Shaping a minibinder for an Ignicoccus ERCC4 domain-containing protein

The binder covers a mostly helical surface of an ERCC4 domain-containing protein from Ignicoccus, where hydrophobic side chains lie among serines and charged residues. The 82-residue binder meets it with its first and third helices. All structures and binding changes here come from computer predictions, not measurements.

Target: MYRVYVDEREKRSEVPKILKEKYGITVIWQQLPVADYVISDRVAIERKSVRDLINSLRDGRLFNQAKRLKEEYEKPFFLIEGSWNALKFSERAAHSVPSVIASLQYDFGIGVLYAPTKEDSARVIKFLVQREQGEERRRVPVKTKGKPPISDIRQWQLYLVQCLPGVGPKLAERLLERFGSVRAVFNASVMELSRVEGLGESRAQEIVKILVAPWKLKGKGGLDKFIKKD

Starting binder: MITEAERQRQLDKLFAYVDRYQRYLREAGSYEELIAALEGLYREVKAQYEKTGSPGAEGLPYIVLDAIERAREALRRERAAS

Folding the sequences together gives this model.
């Protein structure tokens, strides 16, 4: 059964009504400190009209909202709703919109979605609800982007172990199963590590070398304030 | 491609500029004072963008310029009303 947590202030919007009546999604009202719609512990949506987008840009609140979303959820979204025609009469703030949208996605890792109407907003939210709640999530961590949520100890353990060279998701699970903790994996000897399936002595030596090497400031000698252009 | 640490550092700088921007809007005692503060902020943010190429800093210069233009218009109306 599909469900969504919705901030009490969204009662003035028709979007939650459409979700319930048209798509049979259970709407659970709460006072949400962050976001308008919460789909899971990692996915949340802030709905913003085009007018609200411009106003929040002008007073800087958009950046504060983006910060809070990024801090609380692994996969946050802004859902921009309505007509872009409001921008025809806007001034310099409207010129910033394309760059700000790009920055939300590129710098903040916040998805940006668009819906011309409330019906389209409901359709987009329904899609995300079904994708997030309709399938068991893969246990293999998606490497790359941000850190796991602080409350997800298992994902943190897998993330930390995968930071070691040549350690992928499967090997990270085997290491954690063998040694019982991240600290134990990091303290393991070359011999102990090389007994794990998929980890040879050469790779174990590389791992241990990194873990035990003293921290040196080589390349930061004296007046070398070298700034690289890349 | 920038590192995750560098991206976070750029975001921290962006938030510091946003805090200053909001403070100027809230606390300025006159349009002349507001315009001067925003012009200084604009130069800093623009210089930071040119140094780093950060997209977040690019968006903020436009927002600050918008506020300067609005404050100048308000000042002109205030002087014309006297």

Binder Phe15 rests on target Lys67 and Phe108, Leu65 and Asp66 touch target Arg92, Asp66 forms a salt bridge with target Arg58, and Arg70 lies near that same positive charge. Would a variant with p.Phe15Tyr, p.Leu65Ile, p.Asp66Glu and p.Arg70Tyr be preferred over the starting design? No, predicted binding is far weaker. The variant has no reliable placement on the target, and no single replacement can be blamed.

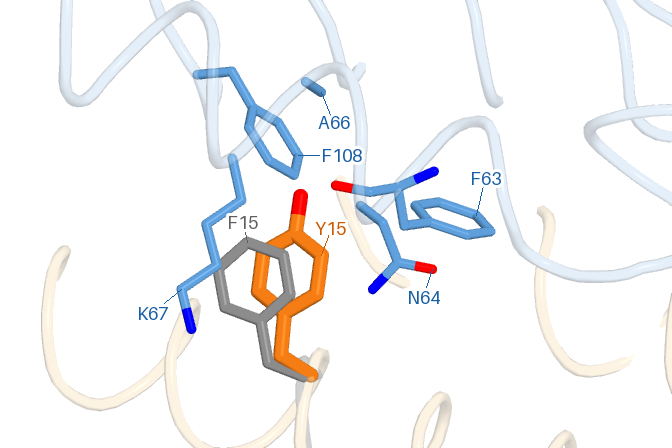
The p.Phe15Tyr variant laid onto the earlier pose near target Phe63, Lys67 and Phe108, with the old side chain gray, the new one orange and target residues blue. Only one of the repeated predictions is pictured each time, with dashes for its possible hydrogen bonds; the text counts only contacts that most of the models share.

Do p.Lys13Arg, at a position without steady contact, and p.Phe15Leu, against target Lys67 and Phe108, increase binding, decrease it or leave it unchanged? Predicted binding increases, making this the best design so far. Leu15 keeps both partners and adds target Phe63, while Arg13 stays clear. Leucine may fit this hydrophobic patch better than a rigid ring.

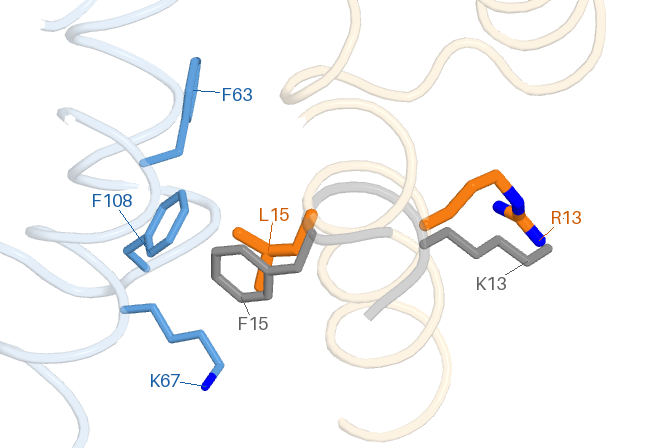
The p.Phe15Leu and p.Lys13Arg variant, with target Phe63, Lys67 and Phe108.

Binder Leu11 leans on target Phe108, and Leu15 on target Phe63, Lys67 and Phe108. What do p.Leu11Pro and p.Leu15Ser do to affinity? They lower predicted affinity sharply, leaving no dependable pose. Proline may disrupt the first helix, and serine offers little hydrophobic surface; either could be responsible.

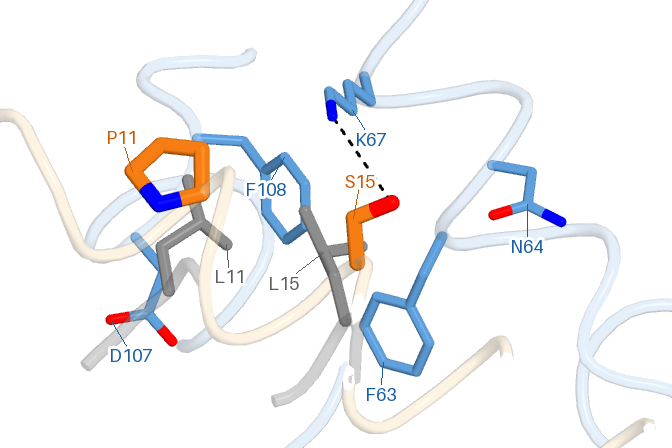
Replacements p.Leu11Pro and p.Leu15Ser near target Phe63, Lys67, Asp107 and Phe108.

Binder Gly59 grazes target Ser96 and Ser99, while Ile63 sits against target Leu57, Phe63 and Ser96. Do p.Gly59His and p.Ile63Phe leave affinity intact? No, modelled affinity drops steeply, and the binder's position becomes uncertain. Both replacements add bulk where the third helix meets the target, so crowding is plausible.

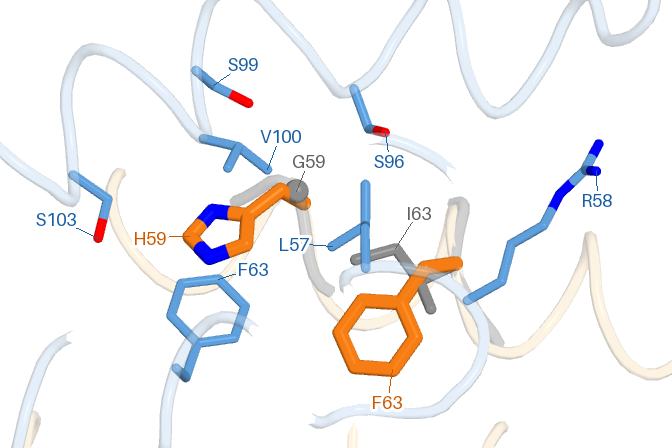
Replacements p.Gly59His and p.Ile63Phe near target Leu57, Phe63, Ser96 and Ser99.

Binder Ile2 brushes target Tyr106, Leu11 touches target Phe108, and Tyr24 and Ala37 make no steady contact. Would p.Ile2Ser, p.Leu11Val, p.Tyr24Met and p.Ala37Leu together be preferred over the best design so far? Yes, the variant is predicted to bind better, and all four carry forward. Val11 meets target Asp107 as well as Phe108, while the other three stay off the target. Binder Leu15 loses target Phe108, and Glu58 loses its packing on target Ser99, so contacts do not clearly explain the gain.

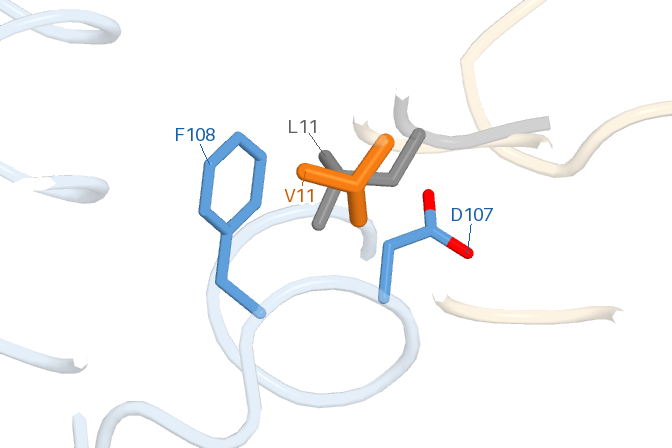
Replacement p.Leu11Val with target Asp107 and Phe108.

Binder Tyr21 hydrogen-bonds to the backbone of target Arg58, and Gln22 to target Asn64 and the backbone of Asp59 and Gly60. Binder Pro55 skims target Ser99, and Glu69 pairs with target Arg92. How should p.Tyr21Phe, p.Gln22Arg, p.Pro55Leu and p.Glu69Asp be classed? Predicted binding is about unchanged, so they are not kept. Phe21 and Arg22 rest on target Gly60 without those hydrogen bonds, Leu55 makes no steady contact, and Asp69 keeps the salt bridge. The bonds may be dispensable, or gains and losses may cancel.

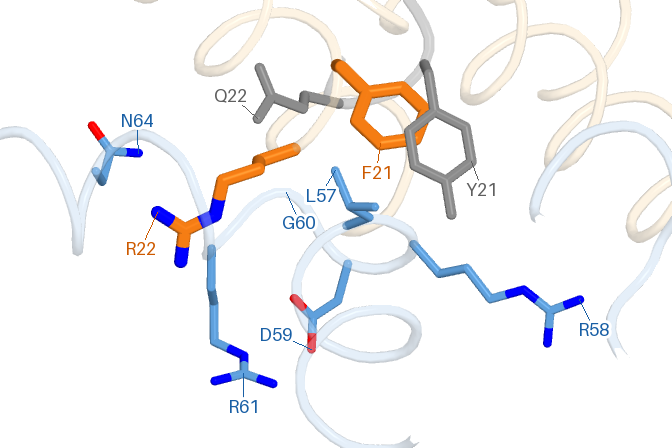
Replacements p.Tyr21Phe and p.Gln22Arg beside target Arg58, Asp59, Gly60 and Asn64.

Binder Leu15 now touches target Phe63 and Lys67. What does p.Leu15Phe alone do to affinity? It lowers predicted affinity. The ring reaches target Phe108 too, but binder Val18 loses target Gly60. The larger side chain may shift the helix, supporting leucine as the source of the earlier gain.

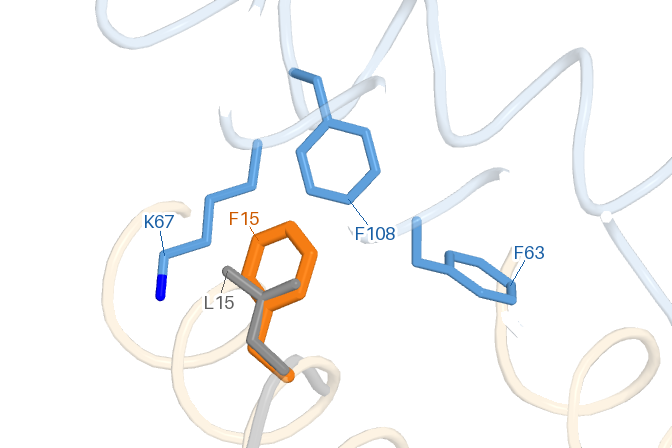
Replacement p.Leu15Phe with target Phe63, Lys67 and Phe108.

Is affinity intact when p.Leu15Phe, at that same patch, comes with p.Leu65Tyr, where leucine lies against target Arg92? No, computed affinity drops. Tyr65 stays on Arg92 and Phe15 again adds target Phe108, but binder Val11 and Val18 lose target Phe108 and Gly60, respectively. Phe15 could account for the decline, and tyrosine does not rescue it.

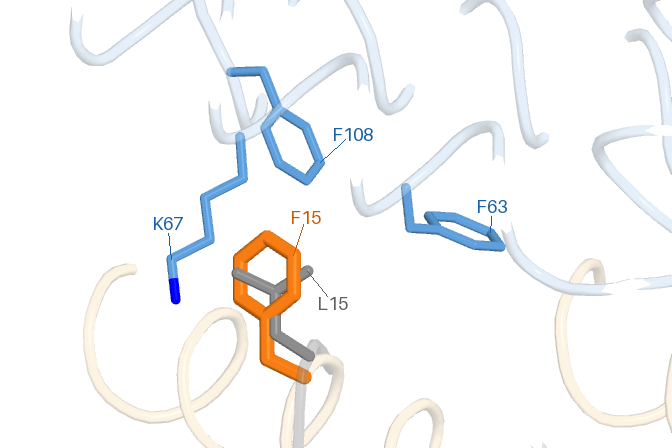
Replacement p.Leu15Phe in the double variant, with target Phe63, Lys67 and Phe108.

Would p.Tyr21His, replacing the ring that hydrogen-bonds to the backbone of target Arg58, be preferred? No, the best design so far is predicted to bind much better, and the variant finds no convincing pose. Since phenylalanine is tolerated here alongside other replacements, histidine's smaller, more polar ring is a likelier problem than the lost hydroxyl.

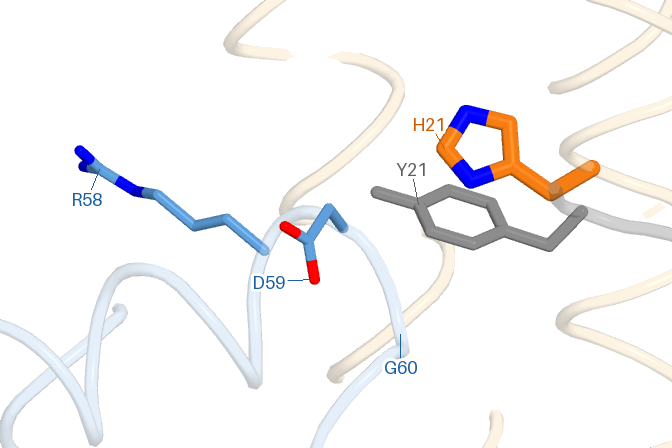
The p.Tyr21His variant laid onto the earlier pose near target Arg58, Asp59 and Gly60.

Binder Arg70 lies against target Arg58, positive beside positive. Does p.Arg70Leu increase binding, decrease it or leave it unchanged? Predicted binding decreases. Leucine hardly reaches Arg58, and binder Ile63 loses target Phe63. Arginine's long side chain may supply packing that outweighs the repulsion.

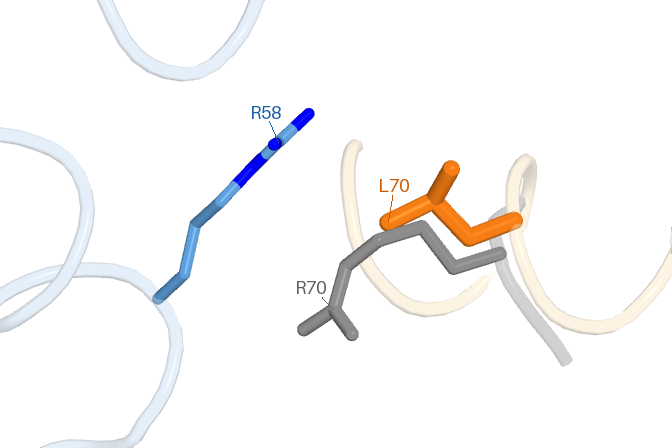
Replacement p.Arg70Leu beside target Arg58.

Binder Pro61, in the third helix, has no steady target contact. What does p.Pro61Lys do to affinity? It raises predicted affinity and joins the best design so far. Lys61 also stays clear, but binder Pro55 now packs against target Ala102 and Ser103, and Tyr21 against target Arg58. Removing proline may let the helix form more regularly and seat better.

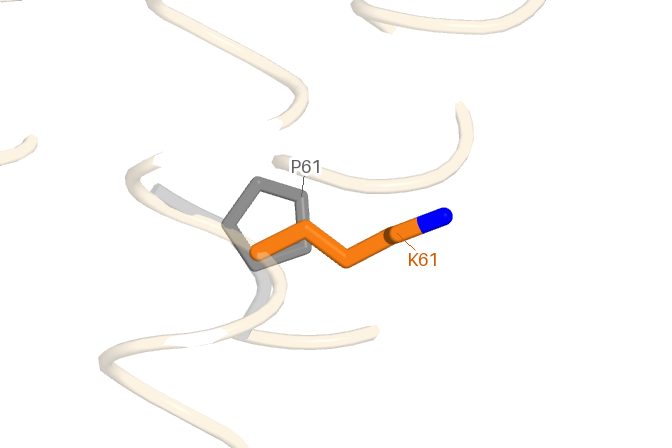
Replacement p.Pro61Lys, with no target residue near enough to draw.

Binder Val18 contacts target Gly60 and Phe63, and Gln22 hydrogen-bonds to target Asp59, Gly60 and Asn64. Do p.Val18Leu and p.Gln22Tyr leave affinity intact? No, predicted affinity falls greatly. Leu18 retains only Phe63, and Tyr22 merely grazes Asp59. The larger pair may fit poorly around Gly60, though their effects cannot be separated.

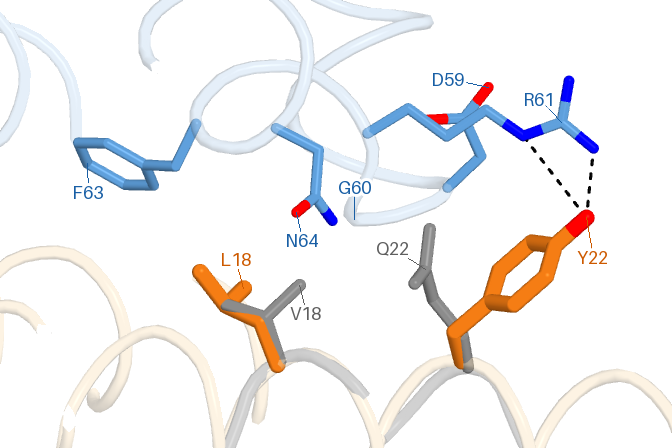
Replacements p.Val18Leu and p.Gln22Tyr near target Asp59, Gly60, Phe63 and Asn64.

Binder Ser2 makes no steady contact, while Glu58 touches and hydrogen-bonds to target Ser99. Would a variant with p.Ser2Ile and p.Glu58Asp be preferred? Yes, it is expected to bind better and becomes the best design so far. The restored Ile2 lies on target Tyr106, and Asp58 keeps the Ser99 interactions with a shorter side chain. Added hydrophobic contact or a tidier hydrogen bond could explain the gain.

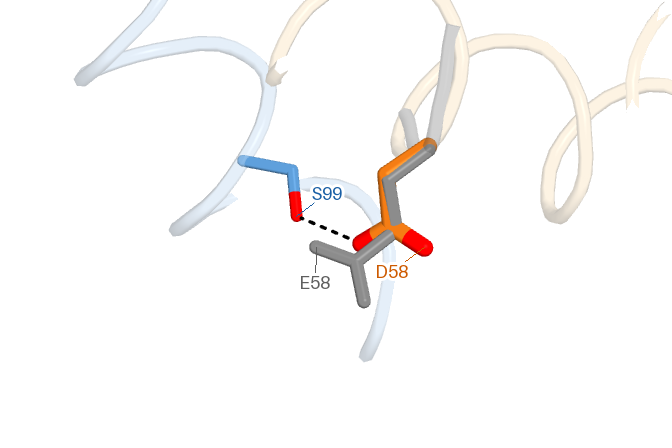
Replacement p.Glu58Asp with target Ser99.

Binder Gly56 lightly touches target Phe63, Ser99, Ser103 and Asp107. How should p.Gly56Asp be classed? As a large decrease in predicted binding. The new carboxylate sits near target Asp107, probably bringing repulsion and bulk into a tight space.

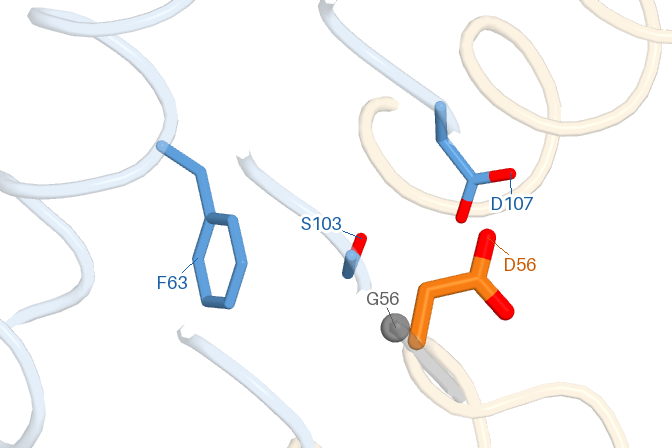
Replacement p.Gly56Asp near target Phe63, Ser103 and Asp107.

What does p.Gln22Asn do to affinity, given glutamine's hydrogen bonds to target Asp59, Gly60 and Asn64? It leaves predicted affinity about the same and is not kept. Asn22 still touches Gly60 and bonds to its backbone, but loses the other partners. As with arginine here, contact with Gly60 may be enough.

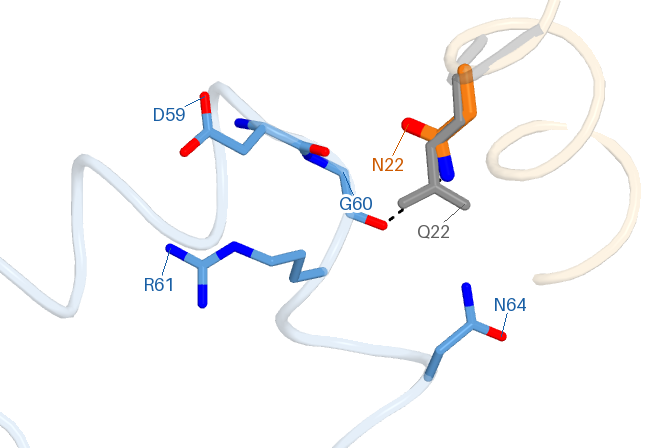
Replacement p.Gln22Asn near target Asp59, Gly60 and Asn64.

Is affinity intact with p.Gln22Tyr, at that hydrogen-bonding position, and p.Gly56Glu, where glycine skims target Ser103, Asp107 and their neighbours? No, modelled affinity drops heavily, and no trustworthy pose emerges. This fits the earlier losses with tyrosine at 22 and an acid at 56, without showing which matters more.

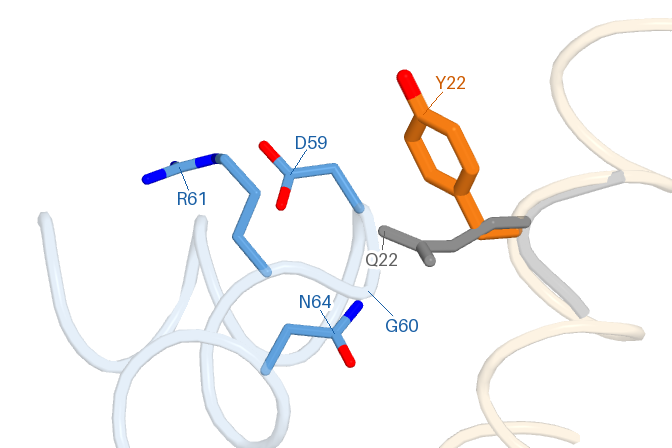
Replacement p.Gln22Tyr near target Asp59, Gly60 and Asn64.

The best design overall is the variant that adds p.Ser2Ile and p.Glu58Asp. It differs from the start by p.Leu11Val, p.Lys13Arg, p.Phe15Leu, p.Tyr24Met, p.Ala37Leu, p.Glu58Asp and p.Pro61Lys. It is predicted to bind far better than the start, with a confidently modelled interface.

Final binder: MITEAERQRQVDRLLAYVDRYQRMLREAGSYEELIALLEGLYREVKAQYEKTGSPGADGLKYIVLDAIERAREALRRERAAS

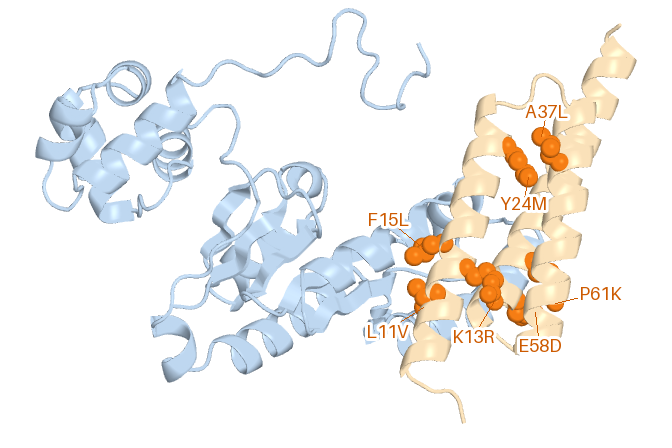
The final complex, with the target pale blue, the binder pale orange and side chains that differ from the start as orange spheres.

What does this target want from a binder? The predictions favor aliphatic side chains over target Phe63 and Phe108, supplied by binder Val11, Leu14, Leu15 and Val18, with leucine preferred to phenylalanine at 15. Around target Gly60 they favor tyrosine or perhaps phenylalanine at binder position 21, and glutamine or asparagine at 22. Binder Ile2 covers target Tyr106.

Along the third helix, the favored design keeps glycine at 56 and 59, Asp58 bonded to target Ser99, Tyr62 on target His95 and Ser96, and Ile63 on target Leu57. Binder Asp66 and Glu69 complement target Arg58 and Arg92, and Arg70 is worth keeping despite its charge. The predictions argue against an acid at binder position 56, histidine at 21, leucine at 70 and proline at 61. On evidence from combined replacements only, they also disfavor proline at 11, serine at 15 and bulkier residues at 18, 59 and 63, along with tyrosine at 22.